Q: What is the target, and where does the binder sit?

A: It is SarZ, a helix-turn-helix transcriptional regulator from Bacillota. The 73-residue minibinder lays its second and third helices, and the loop between them, across a nonpolar patch with polar edges. All structures and outcomes here are computed, and none has been measured.

Q: The target sequence is: MTKYSKMGIYLKRIDIAFDSRCNKMLKEVDMTHTQFKILMYMLNNQEKAMYQKDLETYFDLSNPTITGILNRLETKQFLKRVVSQEDARYRTIVLCPKTLKLEKKLKEIAHDMEQSLIHGLSKAEINQAFVLLEKMLNNVTK

The starting binder is: FDLEAFKAAVDEANPGYSPEERRRYRRRLRRIFRRARRLARNAGYSPEDTELYLRHRQRSAIFALARGDLPPD

What does A43M+L52F do?

A: Binder Ala43 hydrogen-bonds through its backbone to target Lys80, while binder Leu52 rests against target Pro97, Leu100 and Lys101. The variant is predicted to bind worse, so the start remains the template, the best design so far. No reliable pose emerges; crowding is plausible, but neither change can be singled out.

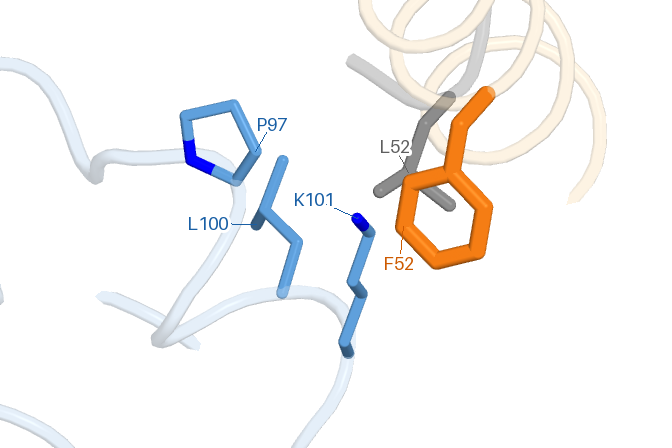
L52F beside target Pro97, Leu100 and Lys101, with the old side chain gray, the new one orange and target residues blue. These views use one predicted model apiece and draw its polar contacts as dashes; the text goes by what most predictions agree on, which may be fewer bonds.

Q: What about Y45F?

A: Tyr45, in the binder's loop, touches target Pro97 and hydrogen-bonds to the backbone of target Leu95. Removing its hydroxyl is predicted to be very helpful, and this becomes the template. Phe45 lies against target Cys96 and Pro97, suggesting that a purely nonpolar group suits this spot better than a hydrogen bond does.

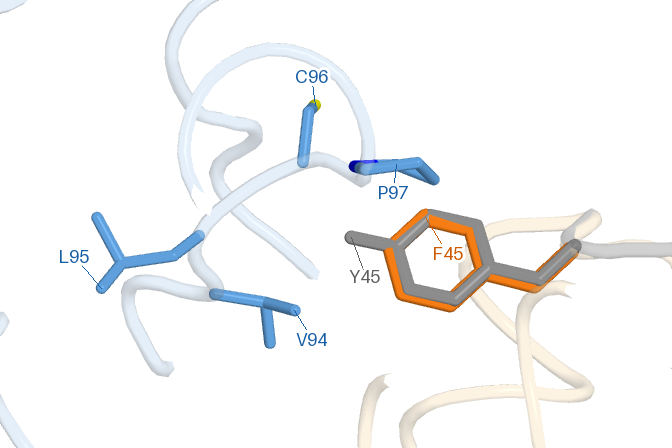
Y45F with target Val94, Leu95, Cys96 and Pro97.

Q: And F45M+A61Y?

A: Binder Phe45 contacts target Cys96 and Pro97; Ala61, in the binder's third helix, grazes target Glu47. The pair is predicted to be harmless but no improvement, so the template stays. Met45 keeps the proline contact and Tyr61 leans on the glutamate. Flexible methionine may substitute for the ring, or the changes may offset each other.

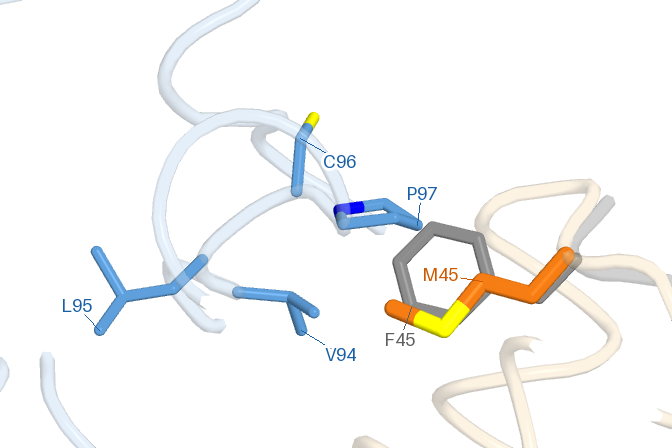
F45M with target Val94, Leu95, Cys96 and Pro97.

Q: How does S60N fare?

A: Ser60, in the binder's third helix, hydrogen-bonds to the backbones of target Gln46 and Glu47 and to the latter's side chain. The calculation disfavors the change. Asn60 bonds to the backbone of target Leu43 instead, perhaps because it is too long for serine's close fit against the loop.

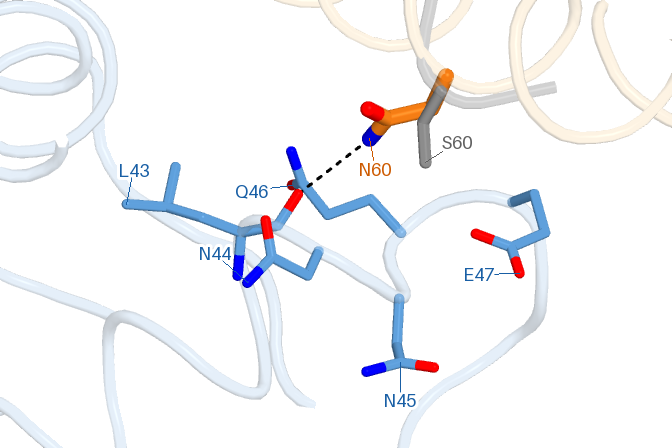
S60N beside target Leu43 through Glu47.

Q: What happens with A61T?

A: Binder Ala61 only brushes target Glu47. The variant is predicted to bind about as well as the template and is not kept. Threonine makes equally little contact, so this position seems peripheral.

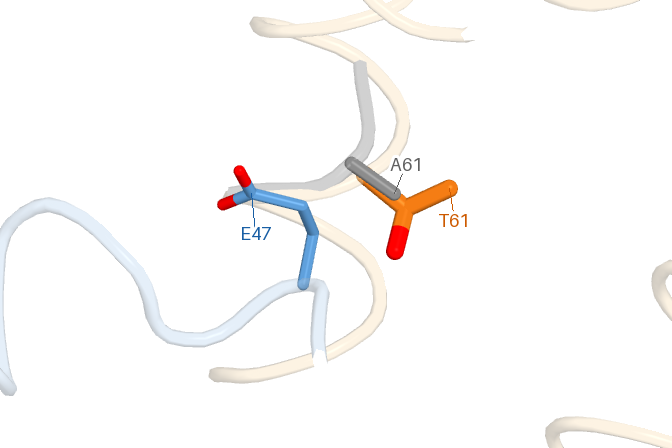
A61T near target Glu47.

Q: And L52K?

A: Leu52, in the binder's third helix, sits against target Pro97, Leu100 and Lys101. With lysine there, the design is predicted to bind far more weakly. Its placement is uncertain, but a positive charge probably suits neither the nonpolar surface nor the neighboring target lysine.

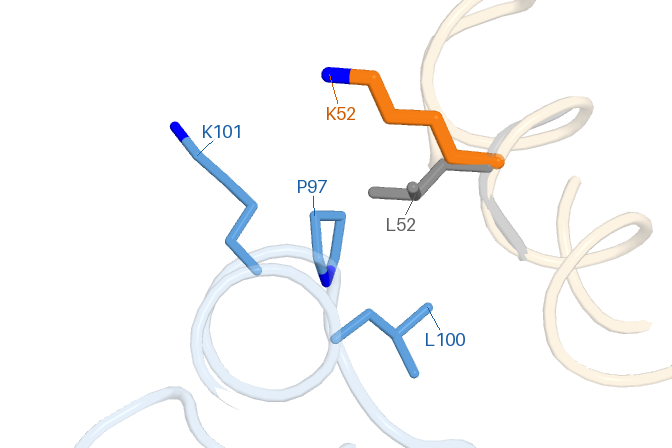
L52K with target Pro97, Leu100 and Lys101.

Q: What does F45I do?

A: It replaces the binder ring resting on target Cys96 and Pro97. The calculation strongly disfavors it and gives no dependable pose. Being nonpolar seems insufficient: isoleucine branches near the backbone and may lack the reach of phenylalanine or methionine.

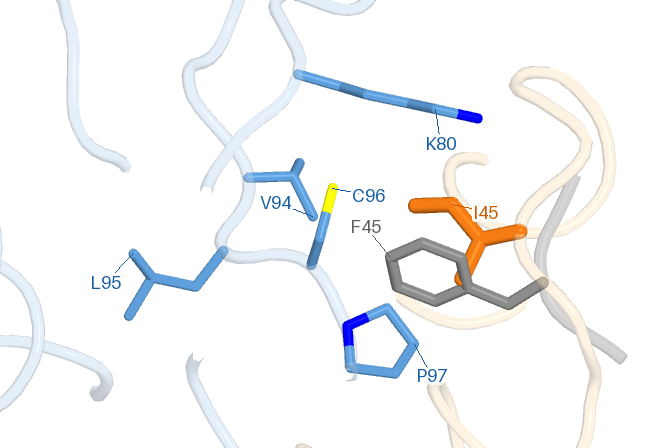
F45I laid onto the template's pose, with target Lys80 and Val94 through Pro97.

Q: How about I32K+Y53H?

A: Ile32, in the binder's second helix, skims target Glu47, and Tyr53, in its third, covers target Val94 and Leu100. The pair is predicted to be harmful. Lys32 finds no lasting partner, and His53 only grazes target Leu95 and Leu100. Lost nonpolar packing is a likely cause, though neither change is isolated.

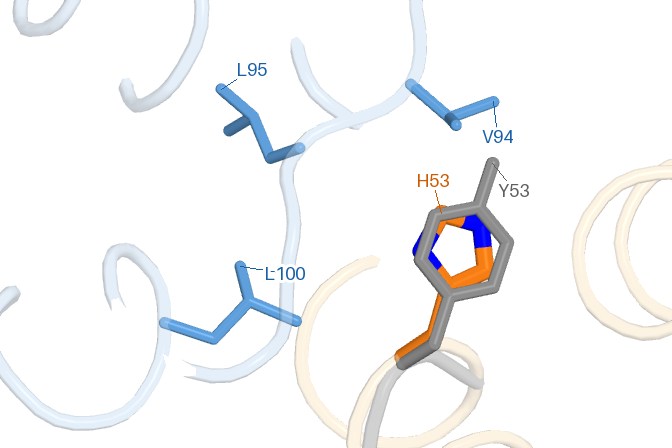
Y53H with target Val94, Leu95 and Leu100.

Q: And R38N+A43E?

A: In the binder's second helix, Arg38 hydrogen-bonds to target Gln85, and the Ala43 backbone to target Lys80. This variant is predicted to bind much worse. Asn38 hardly reaches the glutamine, while Glu43 forms a salt bridge with the lysine and touches target Val82. Binder Leu39, Phe45 and Tyr53 all lose some packing, which may outweigh the new charge pair.

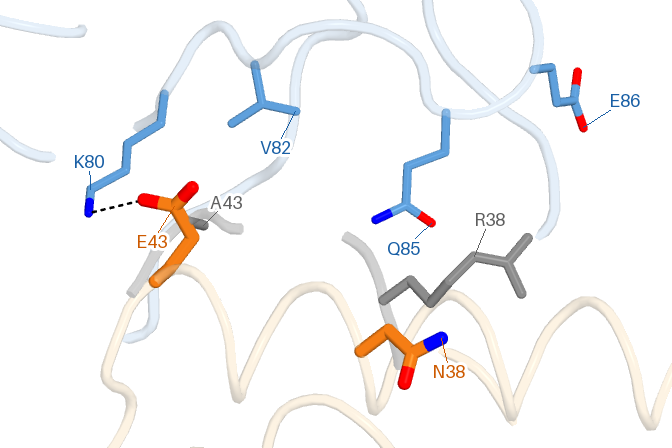
R38N+A43E with target Lys80, Val82, Gln85 and Glu86.

Q: What about R38Y+S60H?

A: Binder Arg38 bonds to target Gln85, and binder Ser60 to target Gln46 and Glu47. The combination is predicted to bind more weakly. Tyr38 hydrogen-bonds to the backbone of target Val83 and lies along target Ser84 and Gln85. His60 bonds to target Gln46 but gives up serine's backbone bonds. That loss echoes S60N, although either change could be responsible.

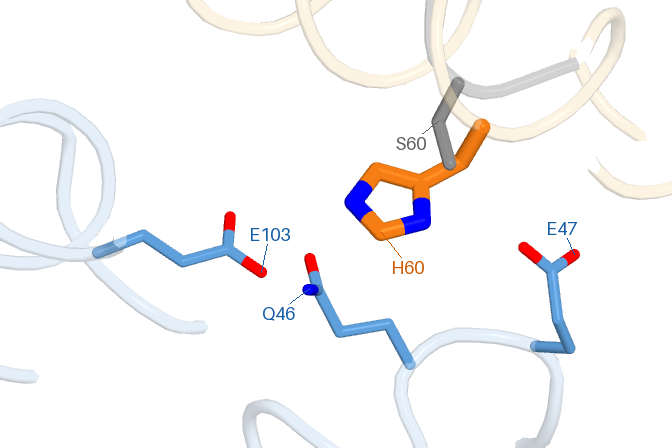
S60H with target Gln46, Glu47 and Glu103, the old binder laid onto the new pose.

Q: How does R57V+F63E fare?

A: In the binder's third helix, Arg57 hydrogen-bonds to the backbones of target Gln46 and Glu47, while Phe63 has no consistent target contact. The pair is favored by the calculation and joins Y45F in the template. Val57 only brushes that loop, and Glu63 stays free. However, binder Arg35 leaves target Glu86 to bond with the backbone of target Glu47 and rest on target Lys48 and Ala49. The smaller valine may make room for this, but the credit cannot be divided.

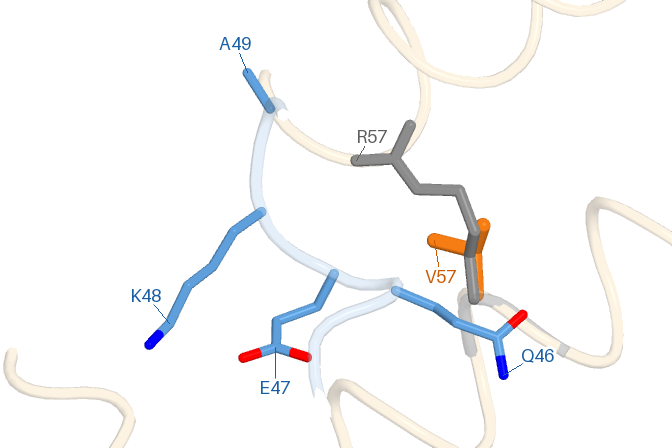
R57V with target Gln46, Glu47, Lys48 and Ala49.

Q: What does A43K do?

A: Binder Ala43 has its backbone bond to target Lys80. Lysine here is predicted to be very harmful. It presses against target Lys80 and Val82, bringing like charges together, and binder Leu39 loses contact with target Thr92 and Val94. Since the glutamate variant also fares badly, size may matter more than charge.

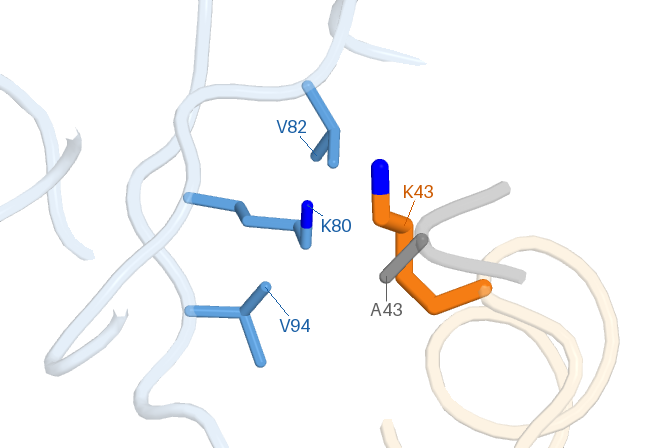
A43K with target Lys80, Val82 and Val94.

Q: And L39E+N42A?

A: In the binder's second helix, Leu39 rests on target Thr92 and Val94, and Asn42 hydrogen-bonds to the backbone of target Val83. The variant is predicted to bind more tightly and becomes the template. Glu39 hydrogen-bonds to the threonine while still touching target Val94, which binder Phe45 and Tyr53 now also contact. Ala42 settles on target Val82. Together the changes may seat the helix better on these strands.

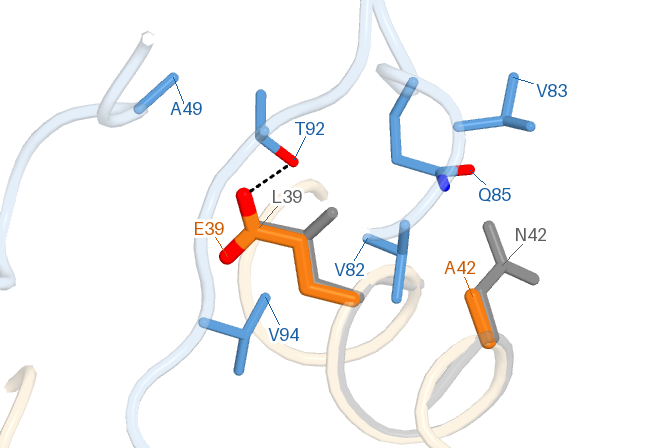
L39E+N42A with target Val82, Val83, Thr92 and Val94.

Q: What about A43Y+R59H?

A: Binder Ala43 bonds to target Lys80, and Arg59, in the binder's third helix, forms a salt bridge with target Glu103. The pair is strongly disfavored by the calculation. Without a trustworthy pose, contacts cannot explain why; tyrosine's bulk and the loss of arginine's charge are both candidates.

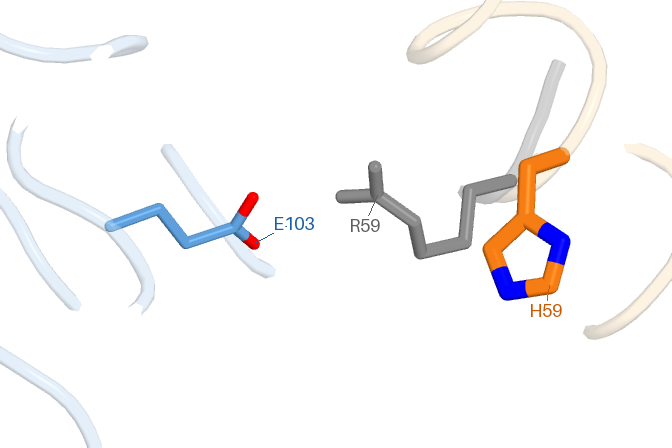
R59H laid onto the template's pose, near target Glu103.

Q: How does A43K fare on the current template?

A: Binder Ala43 still offers its backbone to target Lys80. Again the variant is predicted to bind far worse, this time without a settled pose. The nearby changes apparently do not make room for lysine.

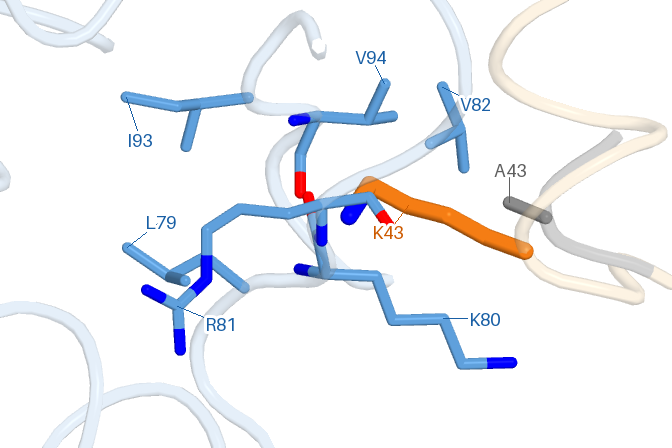
A43K laid onto the template's pose, with target Leu79 through Val82, Ile93 and Val94.

Q: And H56L?

A: His56, in the binder's third helix, touches target Leu100 and Glu103, hydrogen-bonding to the former's backbone and the latter's side chain. The change is predicted to be very harmful. Leu56 still touches target Leu100 but makes neither bond, which suggests that packing alone is insufficient here.

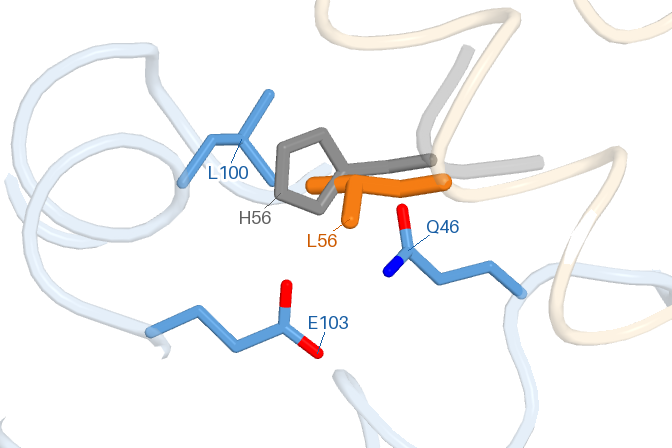
H56L with target Gln46, Leu100 and Glu103.

Q: Which design is best overall?

A: The one carrying L39E+N42A+Y45F+R57V+F63E. It is predicted to bind far better than the start, and its interface is modelled with confidence.

Its sequence is: FDLEAFKAAVDEANPGYSPEERRRYRRRLRRIFRRARREARAAGFSPEDTELYLRHVQRSAIEALARGDLPPD

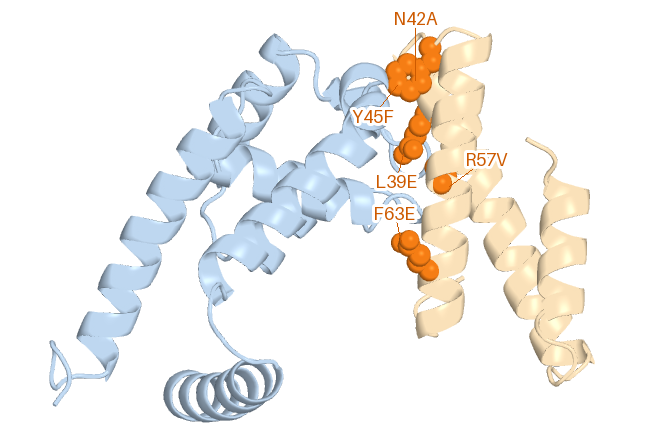
The whole final complex, with the target pale blue, the binder pale orange and side chains that differ from the start as orange spheres.

Q: What does this target want from a binder?

A: The predictions favor a nonpolar center, with binder Phe45, Leu52 and Tyr53 covering target Val94, Cys96, Pro97 and Leu100. Beside it they favor closely fitted polar groups: binder His56 bonding to target Leu100 and Glu103, and a small binder Ser60 against the target's Gln46 and Glu47. Binder Arg35 also holds that loop, and binder Arg59 pairs with target Glu103, though neither is examined alone.

Along the target's strands, they favor alanine at binder position 43. Binder Glu39 with Ala42, and Val57 with Glu63, are supported only as pairs, while position 61 appears tolerant.

They disfavor tyrosine or isoleucine at binder position 45, lysine at 52, leucine at 56 and larger side chains at 43 or 60. A new salt bridge or hydrogen bond appears to be a poor trade when it disturbs the central packing or the bonds made by binder His56 and Ser60.